Mutating a nanobody against a bacterial WH2 domain-containing protein

The target is a bacterial WH2 domain-containing protein, or possibly one domain of it.

Target sequence: MKPKLRVWVTFGDDLKFGDGRARLLEAIEQRGSLKKAAEAFEMSYRNAWGYLRELEHAAGFKFVERAPGGGPESGMRLTDAGKRFLRHYRTFRSALEGSMKRHFEQSFRQTRATRPTRSTR

Starting nanobody sequence: EVQLVESGGGVVQPGRSLRLSCAASGFDFDDRAMHWVRQAPGKGLEWIGNIDMDENERYNPSLKSLVTISRDDSTNTLYLQMNSLRAEDTAIYYCARLGGPGGSYTIPGGFGYWGKGTLVTVSS

Predicted structure:
């Protein structure tokens, strides 16, 4: 029995930024290429571009840029704003997941659930 | 292996509603955008819309007011709600996932994984 958490940060009323977009951005940073990142998710390059353009339009700032000094093929990396946002999102998501797990254990008493005695010291 | 199984098709009267389901297995469903596509008799494939990993929805503009796509990641199920059905909505309905490299604004070349489809017939 395991708890599961789904959470989004919304831009405006409509666009949800969640683990899906976070993982795509992480793959871009790791692989240095939108094409390679898209392949990791079995997405077409065009669909991955669409995801990024939609995100940037909703957020009002750029998440990705051409990698300066890249090889013969144009690469891609996160902007400083994109990296900052992703860090904030991951910190927020991680804190919530930790809290969820702690409360789940306490509510379901998976550890030492049947211990009746409490110390008054 | 990837499997996609559509259900919920059948014969319906014009003006009625119908909800289709697609059961997915063999991949991380919550990591993928999922699509609905249909093929009317004697016609090509028509993209209906998609729902992404964060549940953002996109629709073919010609169908936007008639359909709603949703997903339930806890059961690995994709849904298509269709309202105010007309005879021209008679088609085989497929759920699909993109696979392999490449892309197209006409989606037939972008989908590597398809279900068998479910037939919807709108008839008096």
């Amino acid at each position: 029995m395991k708890p599961k958490l789904r959470v989004w940060v919304t831009f405006g009323d409509d666009l949800k930024f969640g683990d899906g977009r976070a993982r795509l951005l992480e793959a871009i940073e790791q692989r240095g290429s939108l094409k390679k990142a898209a392949e990791a998710f079995e997405m077409s390059y065009r669909n991955a571009w669409g995801y990024l353009r939609e995100l940037e339009h909703a957020a009002g700032f750029k998440f990705v840029e051409r990698a300066p000094g890249g090889g013969p093929e144009s690469g891609m990396r996160l902007t400083d704003a994109g990296k900052r946002f992703l860090r904030h999102y991951r910190t927020f998501r991680s804190a919530l997941e930790g809290s969820m797990k702690r409360h789940f254990e306490q509510s379901f008493r998976q550890t030492r659930a049947t211990r009746p005695t409490r110390s008054t010291r | 292996e990837v499997q996609l199984v559509e259900s919920g098709g059948g014969v319906v009267q014009p003006g009625r509603s119908l909800r289709l389901s697609c059961a997915a297995s063999g991949f991380d469903f919550d990591d993928r955008a999922m699509h609905w596509v249909r093929q009317a008799p004697g016609k090509g494939l028509e993209w209906i819309g998609n729902i992404d990993m964060d549940e953002n929805e996109r629709y073919n503009p010609s169908l936007k007011s008639l359909v709603t796509i949703s997903r339930d990641d806890s059961t690995n199920t994709l849904y298509l709600q269709m309202n105010s059905l007309r005879a021209e909505d008679t088609a085989i309905y497929y759920c699909a996932r993109l696979g392999g490299p490449g892309g197209s604004y006409t989606i037939p070349g972008g989908f590597g994984y398809w279900g068998k489809g479910t037939l919807v017939t709108v008839s008096s």

The site spans target loop residues such as Arg6, Trp8 and Glu42, a strand containing Lys16, and helical residues including Arg21, Arg23, Phe41 and Tyr51. Numbering runs sequentially along each chain and follows no antibody scheme. Every structure and effect described here comes from computational prediction, not from measurement. The starting nanobody is the first running best, and all mutations are in the binder.

1. Q: In CDR2, binder Asp54 forms a salt bridge with target Arg21, hydrogen-bonds to the backbone of Gly18, Gly20 and Arg21, and contacts Trp8. Is the D54H variant predicted to be at least as good as the running best?

A: No, it falls far short. It cannot be placed reliably on the target, so its contacts are unknown. A small carboxylate suits backbone NH groups next to an arginine, and the bulkier, mostly neutral histidine is probably a poor substitute.

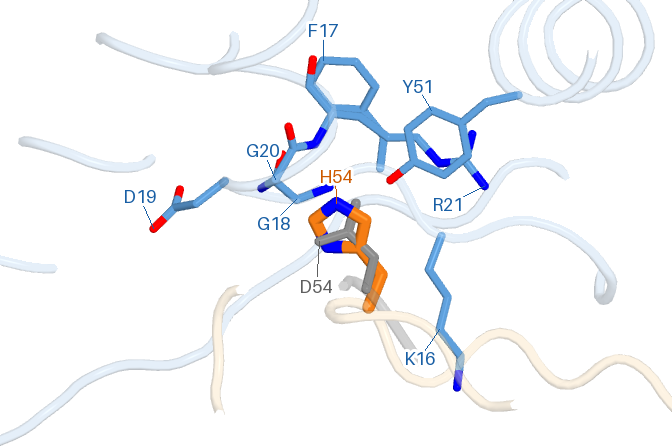
D54H near target Gly18, Gly20 and Arg21, with the old side chain gray, the new one orange and target residues blue. Only one of the repeated predictions is pictured each time, with dashes for its possible hydrogen bonds; the discussion ignores those that don't recur across predictions.

2. Q: Binder Asp54 pairs with target Arg21 and the nearby backbone, while binder Arg58 and Arg97 form salt bridges with target Glu54 and Glu42. Tighter or looser binding after D54T, R58F and R97Y?

A: Much looser, by prediction. No dependable binding arrangement emerges. Removing three charge pairs at once is the likely cause, though their separate costs are unknown.

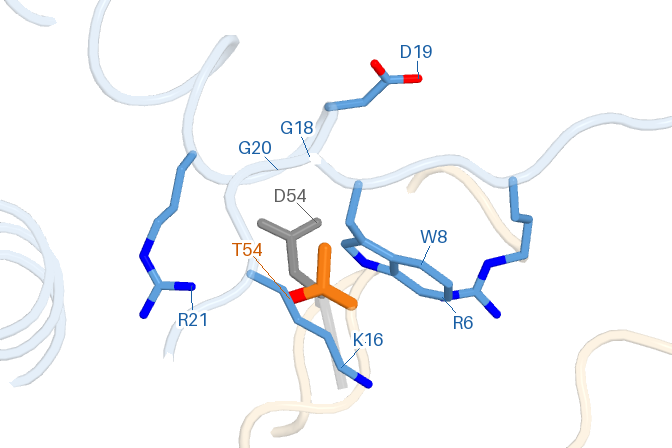
D54T beside target Trp8, Gly18, Gly20 and Arg21.

3. Q: Binder Asp52 pairs with target Arg21 and rests against Tyr51, and binder Arg58 pairs with target Glu54. Is binding lost with D52I and R58S?

A: Yes, predicted binding declines. The variant's position on the target is uncertain. Neither replacement can form a salt bridge, which may explain the decline.

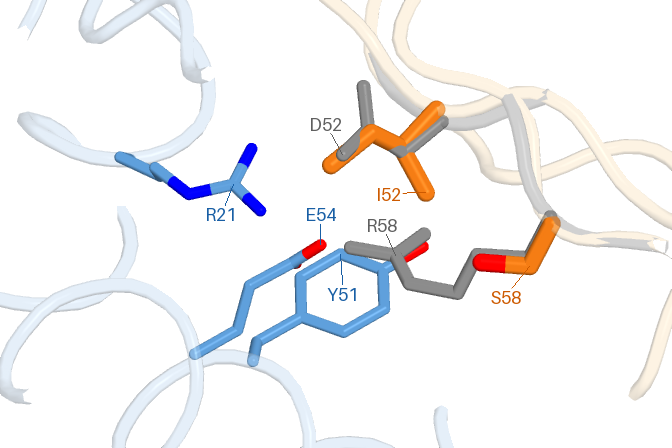
R58S and D52I, laid onto the earlier design's pose, with target Arg21, Tyr51 and Glu54.

4. Q: Binder Arg32 only grazes target Glu42, and binder Tyr105 and Phe111 in CDR3 make no lasting contact. Do R32Y, Y105G and F111S together improve, impair or maintain predicted binding?

A: They likely maintain it, and the running best is unchanged. The nanobody shifts: its Gly105 brushes target Asn47, and its Gly100 gains a hydrogen bond to target Phe41, backbone to backbone. Binder Tyr32 and Ser111 have no steady partners. The replaced side chains may contribute little here, or gains and losses may cancel.

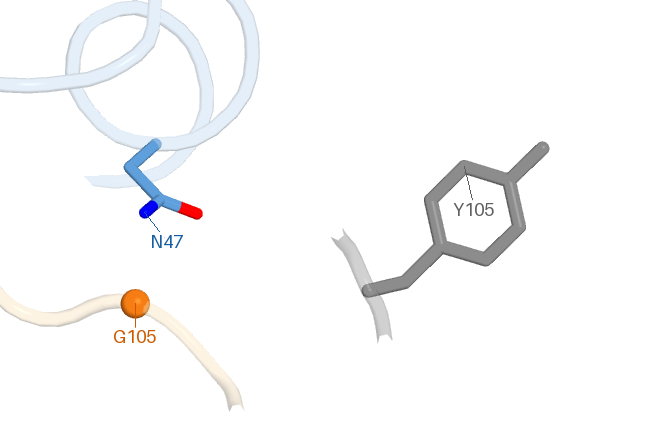
Y105G near target Asn47, with the old binder laid onto the new pose.

5. Q: Binder Met53 lies against target Gly20 and makes a backbone hydrogen bond to Arg6, while binder Arg32 skims target Glu42. Is the variant with R32Y and M53E a stronger binder than the running best?

A: No, it is predicted to be weaker. Its contacts cannot be assigned with confidence. Since R32Y is tolerated in trial 4, suspicion falls on M53E, which puts a charge where a nonpolar side chain sits, but neither mutation is tested alone.

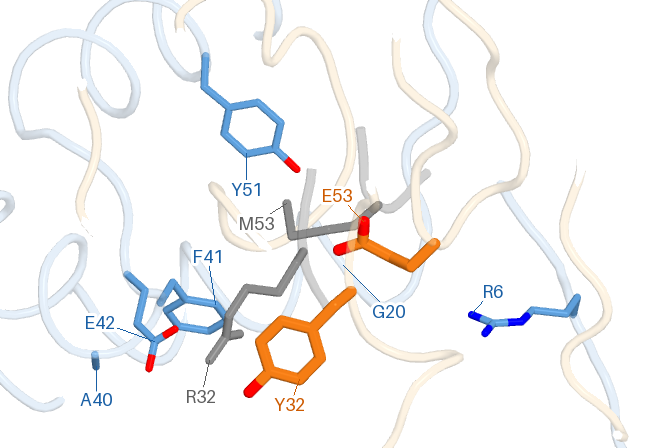
M53E and R32Y with target Arg6, Gly20, Phe41, Glu42 and Tyr51.

6. Q: Binder Asp52 touches target Arg21 and Tyr51. Would D52T alone be worth keeping for binding purposes?

A: No, computed binding declines with it. The complex has no reliable geometry, but this single mutation shows that the prediction depends on Asp52. Threonine is similar in size, so the missing charge opposite target Arg21 is a plausible reason.

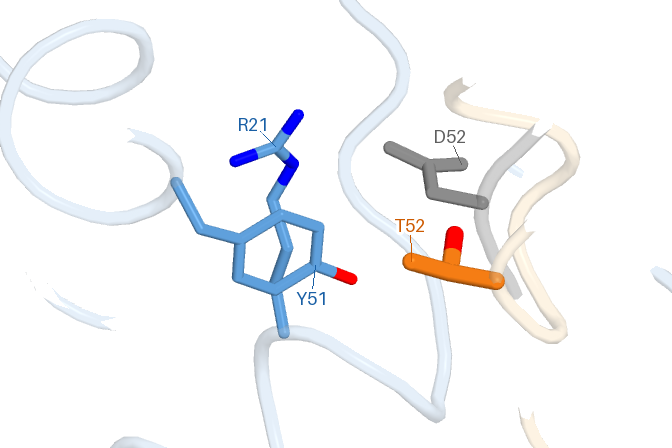
D52T beside target Arg21 and Tyr51.

7. Q: In CDR1, binder Asp30 forms a salt bridge with target Lys4. Does the D30E variant at least match the running best?

A: Yes, it is predicted to surpass it, and becomes the running best. Glu30 makes the same salt bridge. Its extra methylene may let the carboxylate reach the lysine more comfortably, although the contacts alone do not explain the gain.

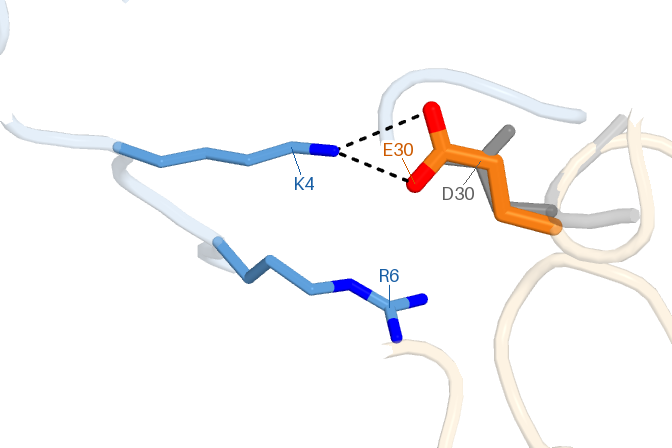
D30E near target Lys4 and Arg6.

8. Q: Binder Arg32 now leans on target Phe41 and pairs with Glu42. Binder Asp52 engages target Arg21 and Tyr51, close to the like-charged target Glu54, and binder Ser104 has no regular partner. Tighter or looser binding after R32Y, D52E and S104P?

A: Far looser, as modelled. Binder Tyr32 loses the arginine's contacts, Glu52 keeps the salt bridge and adds a hydrogen bond to target Tyr51, and binder Pro104 just reaches target Asn47. The nanobody shifts, and its Glu30 settles against target Lys4, but its Asp31, Met53 and Asp54 lose contacts with target Arg23, Tyr51 and Gly20, respectively. These scattered losses probably outweigh the gains, and no single mutation can be blamed.

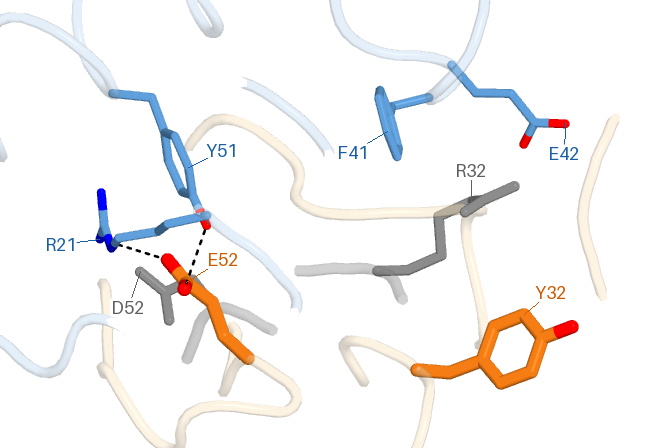
D52E and R32Y with target Arg21, Phe41, Glu42 and Tyr51.

9. Q: Binder Glu30 pairs with target Lys4, and binder Pro101 makes no persistent contact. Is binding lost with E30D and P101L?

A: Yes, predicted binding declines sharply. Asp30 still reaches target Lys4, and binder Leu101 finds no partner. Elsewhere, binder Asp54 loses its salt bridge to target Arg21 and binder Met53 leaves target Tyr51, although binder Asp52 is no longer close to target Glu54. Undoing trial 7 probably costs something, and removing proline may add to that by loosening CDR3.

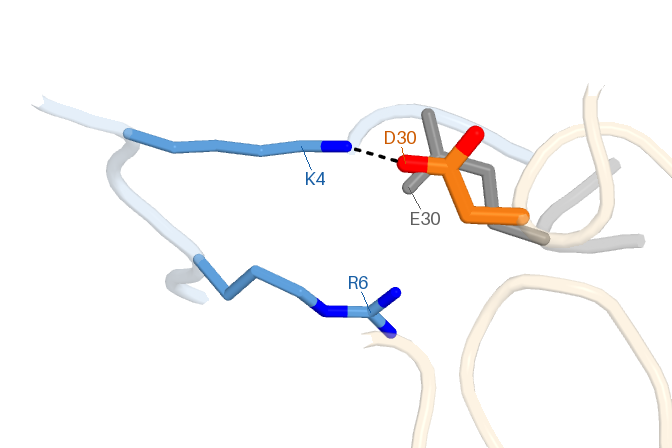
E30D near target Lys4 and Arg6.

10. Q: Binder Asp31 pairs with target Arg23, binder Glu55 pairs with target Arg6 and lies on Trp8, and binder Ser104 is unengaged. Do D31Y, E55D and S104D improve, impair or maintain predicted binding?

A: They likely improve it, and all three enter the running best. Tyr31 lies against target Arg23 and hydrogen-bonds to it. Binder Asp55 keeps both partners and adds a backbone hydrogen bond to target Lys16, though binder Asp54 stops packing against that lysine. Binder Asp104 gains a salt bridge with target Arg46. Aromatic packing and the new charge pair could both help, but their shares cannot be separated.

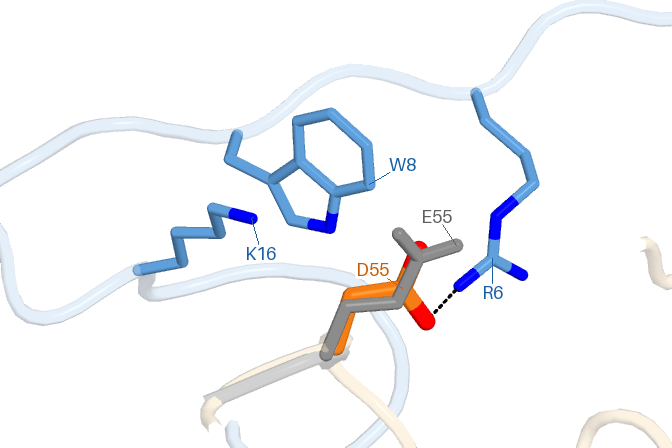
E55D with target Arg6, Trp8 and Lys16.

11. Q: Binder Asp52 still contacts target Arg21 and Tyr51, and binder Gly103 makes a backbone hydrogen bond to target Ser44. Is the variant with D52T and G103L a stronger binder than the running best?

A: No, it is expected to be much weaker. No trustworthy placement is found. D52T is already unfavorable alone in trial 6, and leucine may also crowd the loop or prevent a backbone shape that glycine allows.

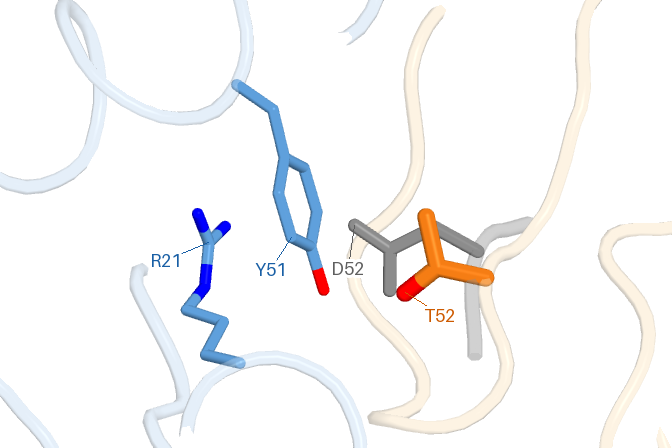
D52T with target Arg21 and Tyr51.

12. Q: Binder Asp28 has no stable contact, while binder Asp55 touches target Arg6, Trp8 and Lys16. Would D28T and D55E be worth keeping for binding purposes?

A: Yes, computed binding improves, and this variant becomes the running best. Thr28 remains unengaged and Glu55 makes the same contacts as Asp55, so the contacts offer no explanation. The result does suggest that aspartate at position 55 is not essential to the gain in trial 10.

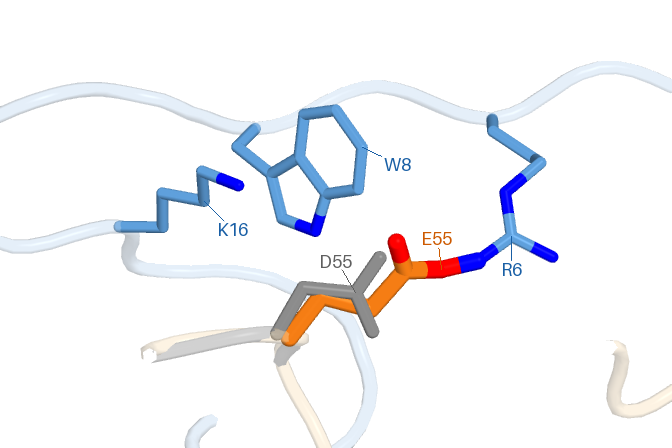
D55E with target Arg6, Trp8 and Lys16.

13. Q: Binder Tyr31 now rests on target Arg23 and Phe41, and binder Pro108 has no consistent partner. Is the variant with Y31D and P108F at least as good as the running best?

A: No, it is predicted to fall short. Asp31 restores the salt bridge with target Arg23 and still touches Phe41, while binder Phe108 makes no lasting contact. A broad aromatic ring may suit this patch better than a charge pair does, although an indirect effect of P108F is also possible.

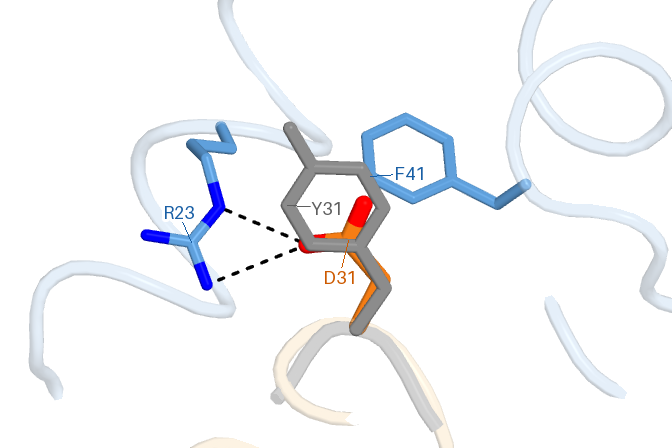
Y31D beside target Arg23 and Phe41.

14. Q: Binder Asp54 nestles against target Lys16, Gly18 and Gly20, with its hydrogen bonds and its salt bridge to Arg21 in place. Tighter or looser binding after D54Y?

A: Far looser, according to the prediction. The variant has no well-defined position. Tyrosine lacks the charge and is probably too large for this snug spot.

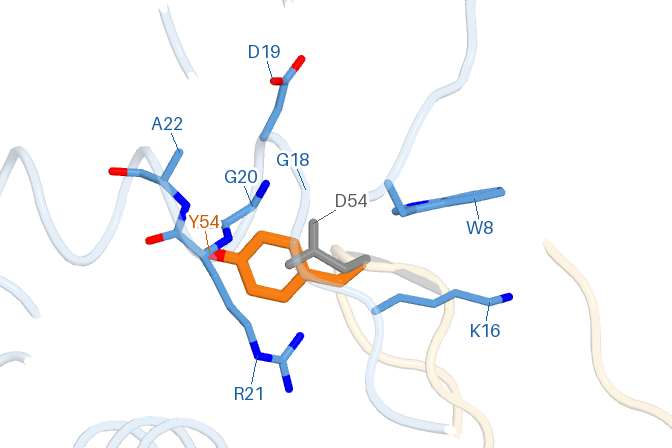
D54Y, laid onto the earlier design's pose, with target Trp8, Lys16, Gly18, Gly20 and Arg21.

15. Q: The carboxylate of binder Asp54 engages both target Arg21 and the backbone around Gly20. Is binding lost with D54A?

A: Yes, predicted binding declines steeply. The contacts are again uncertain. Alanine is too small to crowd the site, so loss of the carboxylate is the simplest explanation covering histidine, threonine, tyrosine and alanine alike.

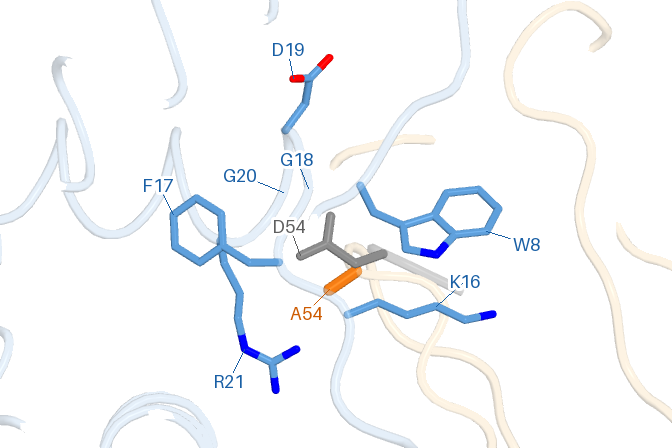
D54A with target Trp8, Lys16, Gly18, Gly20 and Arg21.

The overall best is the design from trial 12. It differs from the start by D28T, D30E, D31Y and S104D, is predicted to bind far better, and has a confidently modelled interface.

Final nanobody sequence: EVQLVESGGGVVQPGRSLRLSCAASGFTFEYRAMHWVRQAPGKGLEWIGNIDMDENERYNPSLKSLVTISRDDSTNTLYLQMNSLRAEDTAIYYCARLGGPGGDYTIPGGFGYWGKGTLVTVSS

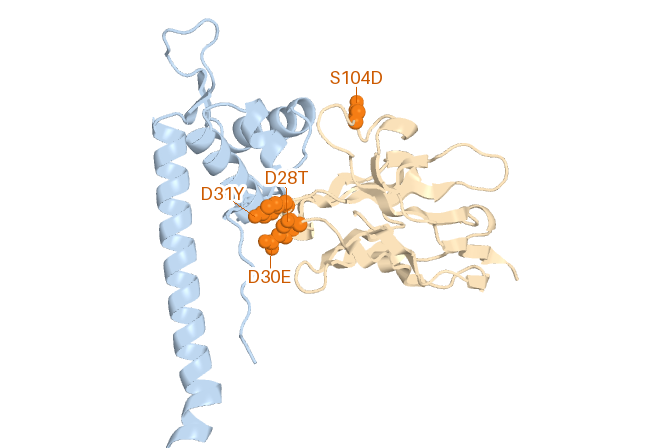
The final complex, with the target pale blue, the binder pale orange and side chains that differ from the start as orange spheres.

Against this target, the predictions favor an acidic CDR2. The clearest preference is for aspartate at binder position 54, where it pairs with target Arg21 and hydrogen-bonds to the backbone of Gly18, Gly20 and Arg21. Binder Asp52 engages the same arginine. Around these two, binder Met53 offers a nonpolar surface to target Gly20 and Tyr51, either acidic residue at binder position 55 meets target Arg6 and Trp8, and binder Asn56 bonds to the backbone of target Lys16. Binder Arg32 and Arg97 face target Glu42, and binder Arg58 faces target Glu54, though none of these arginines is tested alone.

In CDR1, the predictions favor glutamate over aspartate at position 30, although its contact in the final complex is a backbone hydrogen bond to target Arg23 instead of the salt bridge with Lys4. Combined mutations also support binder Tyr31 against target Arg23 and Phe41, and binder Asp104 near target Arg46, though that salt bridge is not among the final contacts. The predictions argue against replacing binder Asp54 or removing the charge of Asp52 and, less certainly, against placing a charge at position 53, removing Arg58 or Arg97, or putting bulky residues in place of Pro101, Gly103 or Pro108.